Binding a paired tyrosine, helix and strand on an acyl-CoA thioesterase

The most distinctive residue of this site is a tyrosine, the second of two in a row, at the start of a helix. Its ring can pack against carbon-rich side chains, and its hydroxyl can hydrogen-bond. The protein that carries it is the Tol-pal system-associated acyl-CoA thioesterase from Pseudomonadota.

Target sequence: MSAAGPSQGANTPRLGAARRRSRKRGGPFVFPVRVYYEDTDAAGVVYYANYLKYMERARTEWLAALGFPLAAFERSHGIAFVVHRVEIDFLQPARLNDTLDVTVEAAERGLSRLAAMQSCRRDGVALTNAQVTLACVDTVRWRPTRIPKPLRDVLDPTE

The tyrosine is Tyr48. Its helix continues through Ala49, Leu52, Lys53 and Glu56, and beside it runs a strand from Val82 to Phe90. The binder is a 65-residue minibinder.

Starting binder sequence: MVVIKIRMKDGRIHLVLEFPGLSSEKVDKVLEELQKYAQIYWEEGDEEALQEAVKKLNRRFEEEE

Folding the sequences together gives this model.
Amino acid sequence: MSAAGPSQGANTPRLGAARRRSRKRGGPFVFPVRVYYEDTDAAGVVYYANYLKYMERARTEWLAALGFPLAAFERSHGIAFVVHRVEIDFLQPARLNDTLDVTVEAAERGLSRLAAMQSCRRDGVALTNAQVTLACVDTVRWRPTRIPKPLRDVLDPTE
Amino acid sequence: MVVIKIRMKDGRIHLVLEFPGLSSEKVDKVLEELQKYAQIYWEEGDEEALQEAVKKLNRRFEEEE
Repeated sequence: MSAAGPSQGANTPRLGAARRRSRKRGGPFVFPVRVYYEDTDAAGVVYYANYLKYMERARTEWLAALGFPLAAFERSHGIAFVVHRVEIDFLQPARLNDTLDVTVEAAERGLSRLAAMQSCRRDGVALTNAQVTLACVDTVRWRPTRIPKPLRDVLDPTE
Repeated sequence: MVVIKIRMKDGRIHLVLEFPGLSSEKVDKVLEELQKYAQIYWEEGDEEALQEAVKKLNRRFEEEE
């Protein structure tokens, strides 16, 4: 009869460590966008409004990747996320046929608000930097309401 | 009420938009006008025209409320 007590589990990753690494990973979420003719003016420069649209698509994909496909999540909780504030720097223009990395990184959060830091980048160089603040509202009275717990738990694991 | 703030810093245009509601059409119009004047500023150096355009945009949206 062998005693195997000292050999147990030394190299097995712990569940708690995996959750912390997932919550503390560097690199932001990245959504690729290719610039098409419809996105640009006659000089081939992307319209400023389209950066906001790229960023919105990136946020939609970010939430889906976290497990929260937006339309279903909003319906099941009786909420909507609406844009409350955009603060954006336009640094360099994007042009026709550029491929942009549109980033999303969660930032400061309140009870009913979620800020995200976003950038549109070309080959590692930021073309725009933004902070976008979403408000969580109920769909009955369209008043601020608390962000649902499943999303809060993912965004702030110490909660 | 749409709040629009613009400033020039280190050769960059910094824009803040604050929305009381969900009108993306108003945002698109603001950005289209701003980009027109920003391009003139970058080509000709006329910062005063850009700042005046921002003032007019702010007044226009305040009046629409």

No effect described here has been checked at the bench; structures and outcomes alike are computed predictions. At the start, the model finds no reliable placement for the binder on the target. In each variant below, the mutations are made in the binder, on top of the best design so far.

Do p.Leu15Ser, p.Val27Gly and p.Leu31Ile together make this binder a better binder? No, a worse one is predicted, and the starting design stays the best so far. Leu15 is on the second strand, Val27 and Leu31 on the first helix. Neither version has a reliable placement, so there are no contacts to compare. One plausible cost is the loss of greasy bulk, since serine is small and polar and glycine has no side chain.

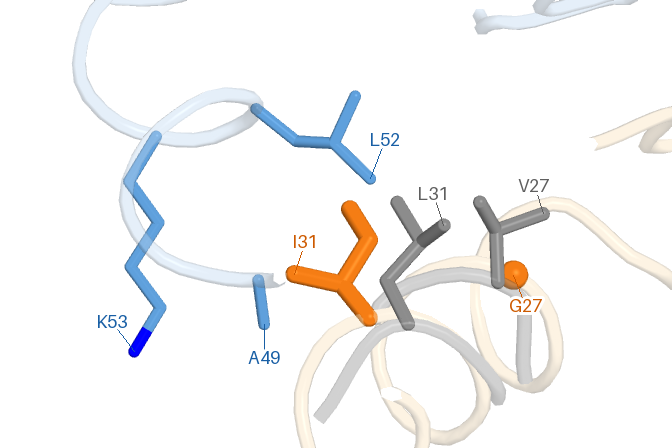
With the old binder laid onto the new pose, p.Leu31Ile and p.Val27Gly are shown with old side chains in gray, new ones in orange and the target's Ala49, Leu52 and Lys53 in blue. These views use one predicted model apiece and draw its polar contacts as dashes; the discussion ignores those that don't recur across predictions.

Is the pair p.Asp28Met and p.Leu31Met, both on the first helix, an upgrade? Yes, a predicted upgrade, and both mutations are kept. The binder now has a readable placement: Met28 packs against the target's Ala49, Leu52 and Lys53, and Met31 against Tyr48, Ala49, Leu52 and Phe90. A likely reason is that methionine suits this largely nonpolar surface better than a charged aspartate does, though the two changes are not separated.

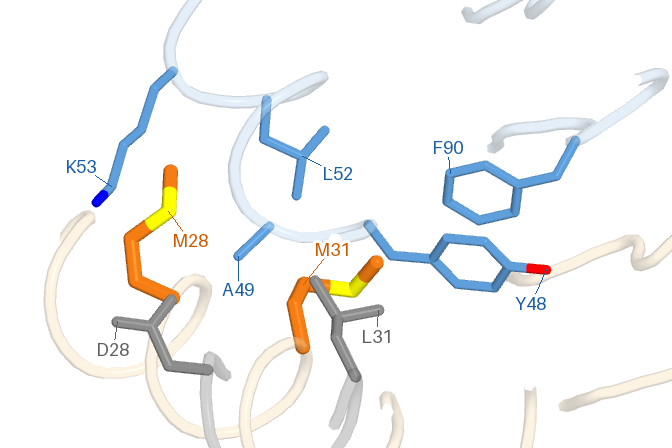
The mutations p.Leu31Met and p.Asp28Met are shown with the target's Tyr48, Ala49, Leu52, Lys53 and Phe90.

Following p.Met1Ser and p.Gly21Glu, how does the binder compare with the best design so far? It is predicted to bind far better, and both mutations are carried forward. Residue 1 has no lasting contact with the target before or after. Gly21, in the loop after the second strand, only grazes Val82, and Glu21 holds no lasting contact either. Elsewhere Phe19 gains Val83 and His84, while Met28 loses Leu52, Met31 loses Phe90 and Ala38 loses Tyr48. These contacts do not explain so large a gain.

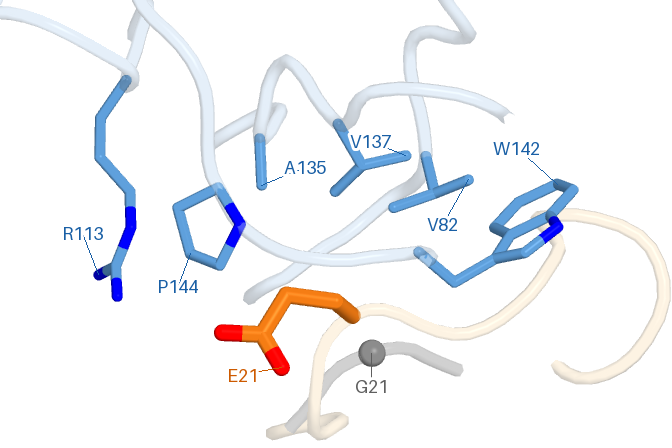
The mutation p.Gly21Glu is shown with the target's Val82, Arg113, Ala135, Val137, Trp142 and Pro144.

Could you kindly advise me whether p.Leu15Val, p.Val16Ile and p.Gln35Glu weaken or strengthen the grip of this binder on the target? They are predicted to strengthen it, and all three are kept. On the second strand, residue 15 keeps its backbone pairing with Ile88 and its packing on Ile88 and Phe90, and residue 16 still packs on Glu87. On the first helix, Gln35 packs on Tyr48 and its side chain bonds to the backbone of Ala49; Glu35 packs on both Tyr47 and Tyr48 and bonds to the backbone of Tyr48. Glu18 also gains a hydrogen bond to His84 and Ile13 gains packing on Tyr48, while Phe19 and Val27 lose packing on Val83, and Phe19 loses His84. The broader contact of Glu35 may help, but the three changes came together.

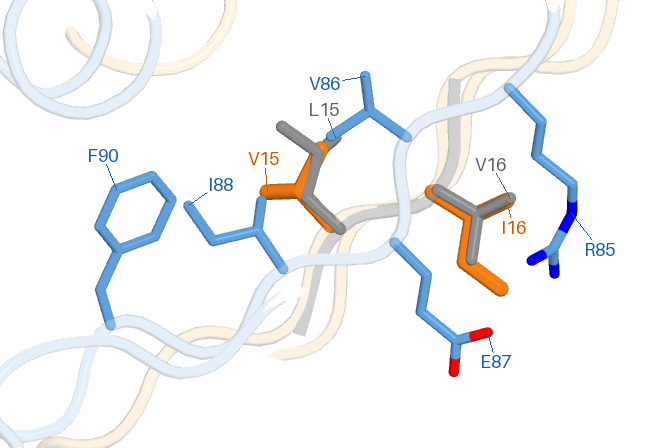
The mutations p.Leu15Val and p.Val16Ile are shown with the target's Arg85, Val86, Glu87, Ile88 and Phe90.

Weaker or stronger: the binder with p.Ile13Thr and p.Val27Gln? Much weaker, by prediction, so neither is kept. On the second strand, Thr13 keeps Ile13's packing on Tyr48 and Phe90 and its backbone pairing with Phe90, and adds a hydrogen bond to Tyr48. On the helix, Val27 packs on Leu52, whereas Gln27 only brushes Val82 and Val83. The likelier cost is therefore at 27, where a polar amide replaces a greasy side chain.

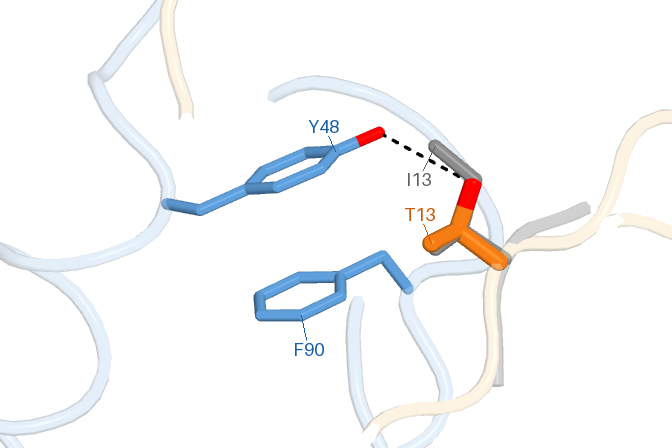
The mutation p.Ile13Thr is shown with the target's Tyr48 and Phe90.

Do p.Lys9Thr and p.Pro20Asp make this binder a better binder? No, a far worse one is predicted, and the best design so far is unchanged. Residue 9, on the first strand, stays clear of the target throughout. Pro20, in the loop, has a glancing contact with His84 that Asp20 lacks. Nearby, Glu21 loses Val82, and Val27 trades Leu52 for Val83. These shifts look too small to account for the size of the drop.

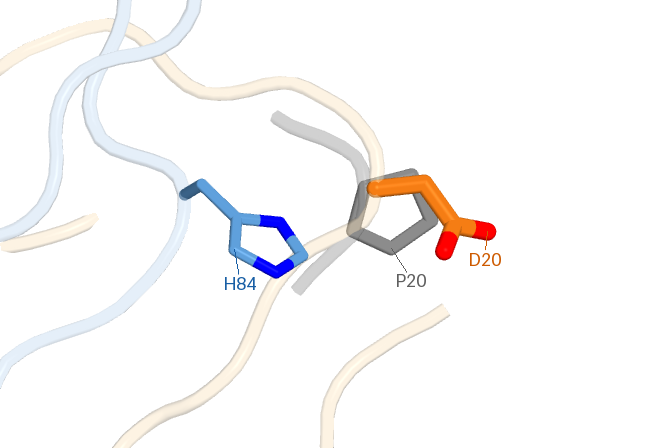
The mutation p.Pro20Asp is shown with the target's His84.

Is the combination of p.Arg12His, p.Ile13Met and p.Ala38Leu an upgrade? No, a large downgrade is predicted, and none of it is kept. There are local gains: His12 still packs on Leu91 and adds a side-chain bond to that residue's backbone, Leu38 now packs on Tyr48, and Glu35 also bonds to the backbone of Ala49. Met13 keeps Tyr48 and the backbone pairing with Phe90 but loses packing on Phe90. Farther along, Leu22 loses both its backbone pairing with Val83 and its packing there, and Glu21 loses Val82 while Val27 trades Leu52 for packing on Val83. The lost pairing is a plausible cost, though no single mutation can be blamed.

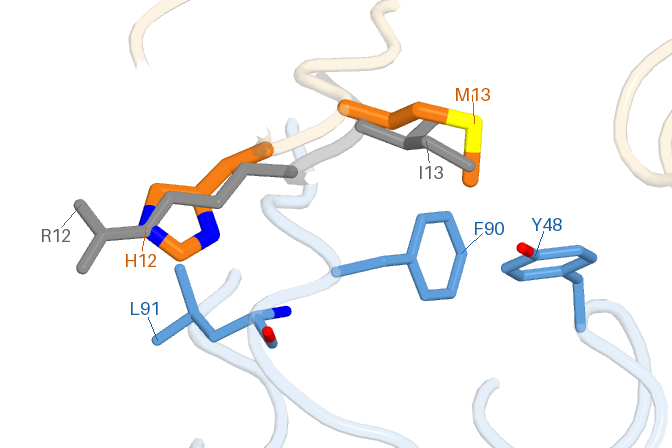
The mutations p.Ile13Met and p.Arg12His are shown with the target's Tyr48, Phe90 and Leu91.

Following p.Ile13His, p.Leu17Gln and p.Glu35Lys, how does the binder compare with the best design so far? It is predicted to bind far worse, and the three are dropped. Before, Ile13 packs on Tyr48 and Phe90, Leu17 pairs through its backbone with Val86, and Glu35 holds Tyr47 and Tyr48. Afterwards the model no longer places the binder reliably, so no new contacts can be read. Reversing the charge at 35 may contribute, but the mutations are not separated.

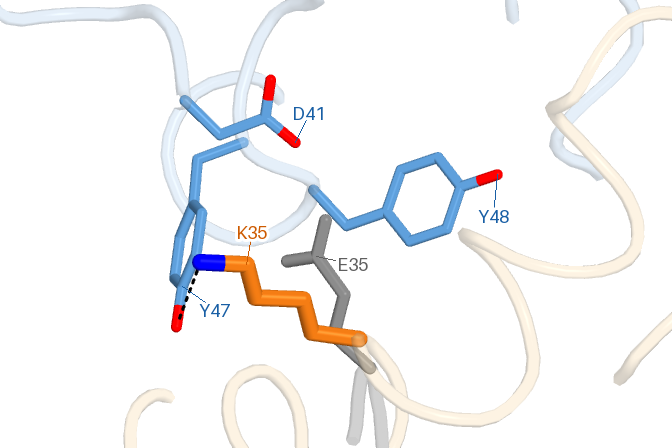
The mutation p.Glu35Lys is shown with the target's Asp41, Tyr47 and Tyr48.

Could you kindly advise me whether p.Leu17Ile and p.Val27Gln weaken or strengthen the grip of this binder on the target? They are predicted to weaken it greatly, and the best design so far stands. Ile17 keeps the backbone pairing with Val86. Gln27 gives up Leu52 for packing on Val83 and a side-chain bond to its backbone. The whole binder shifts: Phe19 gains Val83 and Trp42 gains Tyr48, but Glu18 loses His84 and Glu21 loses Val82. Glutamine at 27 has now appeared in two large losses, which suggests that its polarity suits this spot poorly.

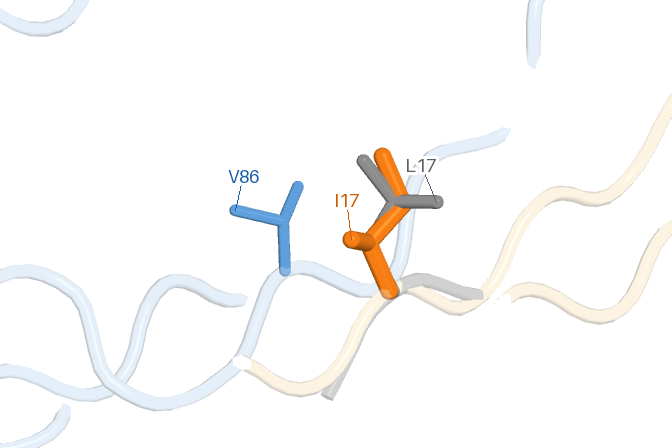
The mutation p.Leu17Ile is shown with the target's Val86.

Weaker or stronger: the binder with p.Ile13Thr, p.Phe19Ala and p.Glu44Thr? Stronger, by prediction, and all three are carried forward. Thr13 again keeps the contacts of Ile13 and adds a hydrogen bond to Tyr48, so its earlier failure beside p.Val27Gln need not have been its own. Ala19 keeps both backbone bonds to His84 that Phe19 made, and residue 44, on the helix, has no lasting contact either way. Val27 gains Val83 and Met28 gains Leu52, while Val15 loses Phe90 and Met31 loses Tyr48 and Phe90. The hydroxyl of Thr13 may help by meeting that of Tyr48, but the gain belongs to the group.

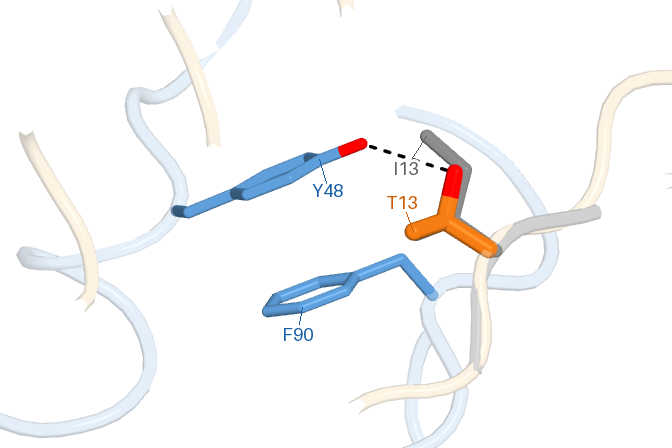
The mutation p.Ile13Thr is shown with the target's Tyr48 and Phe90.

Do p.Glu18Arg, p.Met28Leu and p.Met31Ala make this binder a better binder? No, a far worse one is predicted, and none is kept. Before, Glu18 bonds to His84 and forms a salt bridge with Arg85, Met28 packs on Ala49, Leu52 and Lys53, and Met31 packs on Ala49 and Leu52. Afterwards no reliable placement remains. A likely contributor is Arg18, whose positive charge would face the like charge of the target's Arg85.

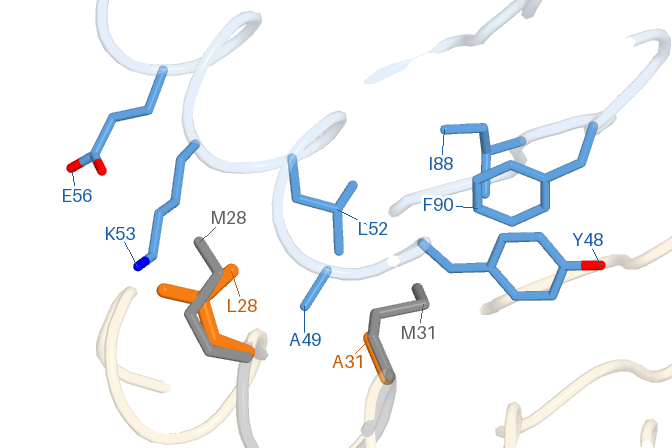
The mutations p.Met28Leu and p.Met31Ala are shown with the target's Tyr48, Ala49, Leu52, Lys53, Glu56, Ile88 and Phe90.

Is the pair p.Leu17Ile and p.Lys56Arg an upgrade? No, it is more of a sidegrade by prediction, and the best design so far is kept as it was. Ile17 preserves the backbone pairing with Val86, and residue 56, on the second helix, has no lasting contact before or after. Glu21 gains Val137, and Met31 gains Tyr48 and Phe90, without a predicted benefit. Both swaps are conservative, one greasy for greasy and one positive for positive, which fits the flat result.

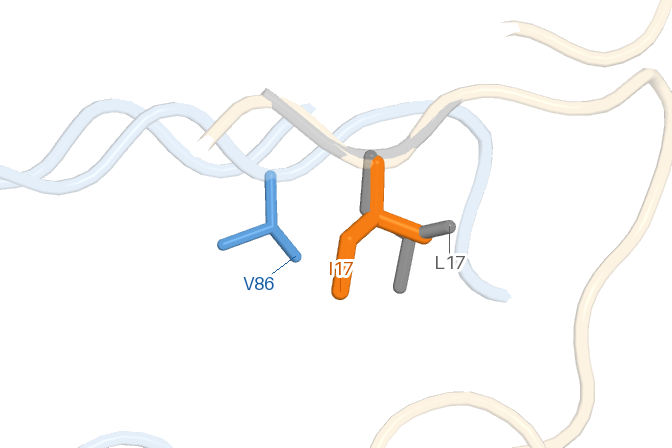
The mutation p.Leu17Ile is shown with the target's Val86.

Following p.Leu22Tyr, p.Glu32Asp and p.Glu35Asp, how does the binder compare with the best design so far? It is predicted to bind far worse, and the three are set aside. Leu22, in the loop, pairs with Val83 through its backbone and packs on it. Tyr22 loses both, reaching instead to Val82, His84, Ala135, Val137 and Pro144, with a hydrogen bond to Arg113. Asp32 grazes Ala49 as Glu32 did, and Asp35 keeps its tyrosine contacts and adds a bond to the backbone of Ala49. Val15 gains Phe90, Glu21 loses Val82, and Ser24 swaps its bond to Glu56 for packing on Val83 and a bond to its backbone. Tyrosine's larger, more polar side chain may disturb the Val83 pairing, though the acids changed too.

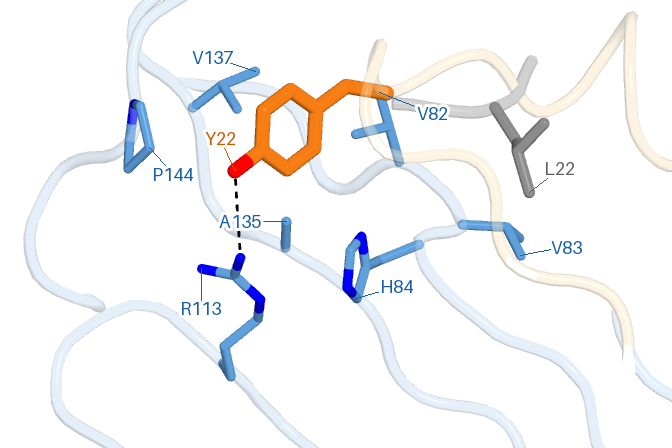
The mutation p.Leu22Tyr is shown with the target's Val82, Val83, His84, Arg113, Ala135, Val137 and Pro144.

Could you kindly advise me whether p.Gly11Ile and p.Glu35Asn weaken or strengthen the grip of this binder on the target? They are predicted to weaken it greatly, and neither is kept. Gly11, in a loop, grazes Phe90 and Leu91; Ile11 grazes only Phe90. Asn35 keeps the packing on Tyr47 and Tyr48 and the bond to the backbone of Tyr48. Leu22 gains His84 and Arg85 and Met31 gains Tyr48, while Ser24 loses its bond to Glu56, Val27 loses Val83 and Met28 loses Leu52. Those helix losses fit a weaker grip, but what triggers them is unclear.

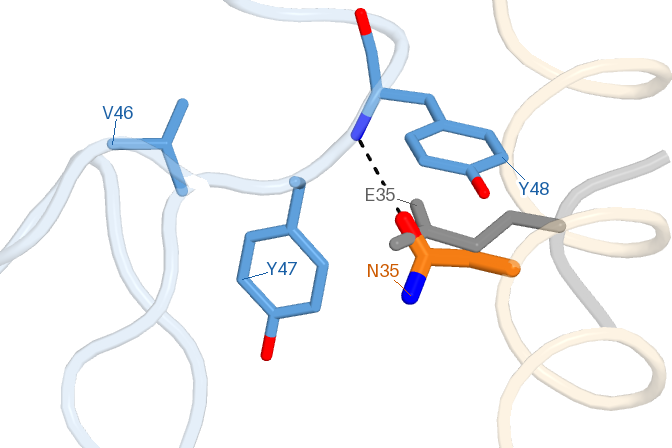
The mutation p.Glu35Asn is shown with the target's Val46, Tyr47 and Tyr48.

Weaker or stronger: the binder with p.Ile4Val and p.Glu21Gln? Neither, by prediction, and the best design so far remains. Residue 4, on the first strand, has no lasting contact in either version. Gln21 keeps the packing on Val82 and adds a side-chain bond to the backbone of Trp142, yet no gain follows. This suggests that a negative charge at 21 is not essential.

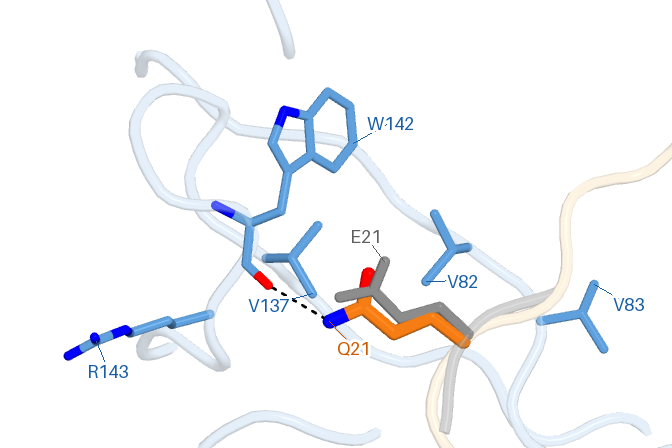
The mutation p.Glu21Gln is shown with the target's Val82, Val83, Val137, Trp142 and Arg143.

Do p.Ala19Gln, p.Leu22Met and p.Val27Trp make this binder a better binder? No, a far worse one is predicted, and none is carried forward. Before, Ala19 makes two backbone bonds to His84, Leu22 pairs with and packs on Val83, and Val27 packs on Leu52 and Val83. Afterwards the placement is no longer reliable. Tryptophan is much bulkier than valine and may not fit between those two residues, but the three changes cannot be told apart.

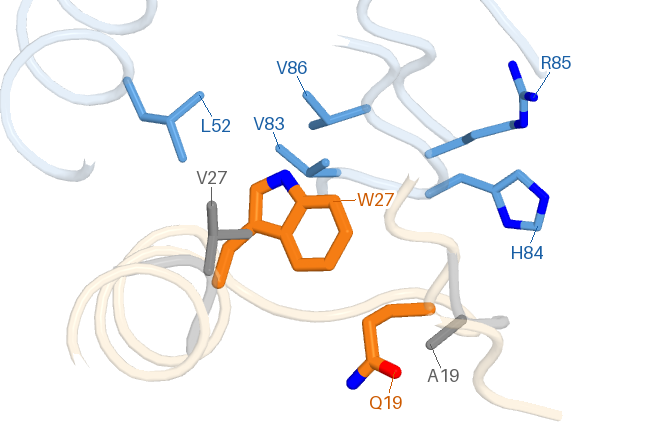
The mutations p.Val27Trp and p.Ala19Gln are shown with the target's Leu52, Val83, His84, Arg85 and Val86.

Is the pair p.Glu32Lys and p.Glu35Asn an upgrade? No, a large downgrade is predicted, and the best design so far holds. Glu32 grazes Ala49 and Lys32 does not. Asn35 again keeps every contact of Glu35, yet the same helix losses return: Ser24 from Glu56, Val27 from Val83, Met28 from Leu52. Val15 gains Phe90, and Leu22 gains His84 and Arg85. Asparagine at 35 is common to both failures, so its missing charge or shorter side chain is suspect, though its own contacts do not show why.

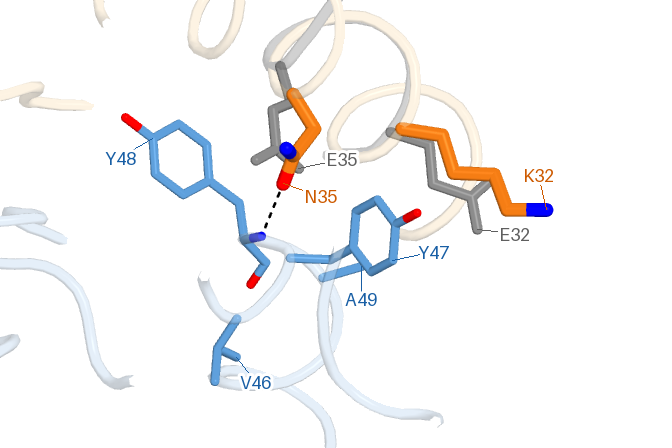
The mutations p.Glu35Asn and p.Glu32Lys are shown with the target's Val46, Tyr47, Tyr48 and Ala49.

Following p.Leu17Met, p.Glu18Asn and p.Met28Ile, how does the binder compare with the best design so far? It is predicted to bind worse, and none of the three is kept. Met17 keeps the backbone pairing with Val86. Asn18 still packs on Arg85 but loses His84 and the salt bridge, and Ile28 keeps Ala49 and Lys53 but loses Leu52. Met31 gains Tyr48 and Phe90, which does not make up the difference. Asparagine carries no charge to pair with Arg85, a likely part of the cost.

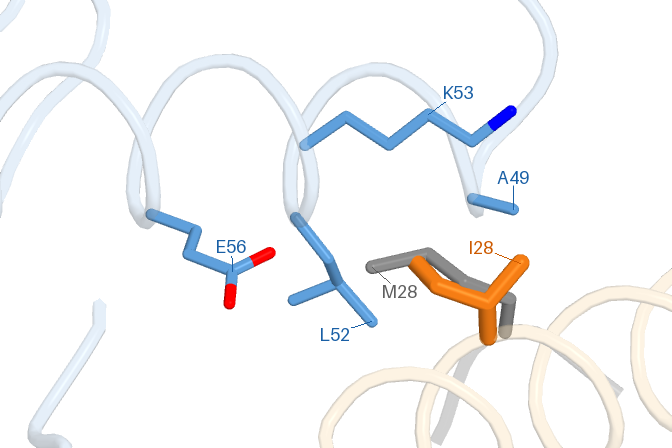
The mutation p.Met28Ile is shown with the target's Ala49, Leu52, Lys53 and Glu56.

The overall best is therefore the variant with p.Ile13Thr, p.Phe19Ala and p.Glu44Thr, built on the mutations kept before it. It is predicted to bind far better than the starting design, with a confidently modelled interface.

Final binder sequence: SVVIKIRMKDGRTHVILEAPELSSEKVMKVMEELEKYAQIYWETGDEEALQEAVKKLNRRFEEEE

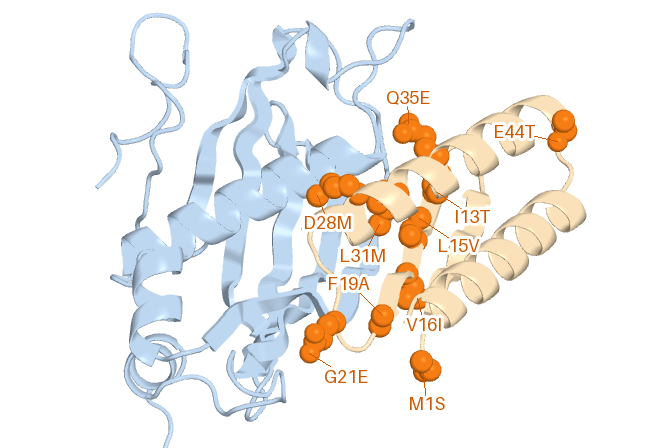
The whole final complex is shown with the target in pale blue, the binder in pale orange and the side chains that differ from the start as orange spheres.

What does this target want from a binder? The predictions favor a strand laid along the target's Val83 to Phe90 and a helix packed against Tyr48 to Lys53. On the strand, binder residues 13, 15, 17 and 19 pair through their backbones with Phe90, Ile88, Val86 and His84, and Leu22 extends the pairing to Val83. Threonine serves well at 13, where it can also bond to Tyr48. Valine works at 15, and leucine or isoleucine at 17. Alanine is enough at 19. Leucine is the safest choice at 22, as both replacements came with large predicted losses. Position 18 favors glutamate, which meets His84 and Arg85; a positive charge there is best avoided.

On the helix, methionine at 28 and 31 covers Ala49 and Leu52, and valine at 27 sits against Leu52 and Val83. Glycine, glutamine and tryptophan at 27 all appeared in losing variants, glutamine twice. Position 35 favors glutamate beside Tyr47 and Tyr48; lysine, aspartate and asparagine all accompanied large losses, even where the contacts survived. In the loop, glutamate or glutamine is acceptable at 21, and proline at 20 is better left alone. Most of these mutations were tried in company, so each preference is a lead to test singly. An added contact is no guarantee either: several variants gained hydrogen bonds or packing and were still predicted to bind worse.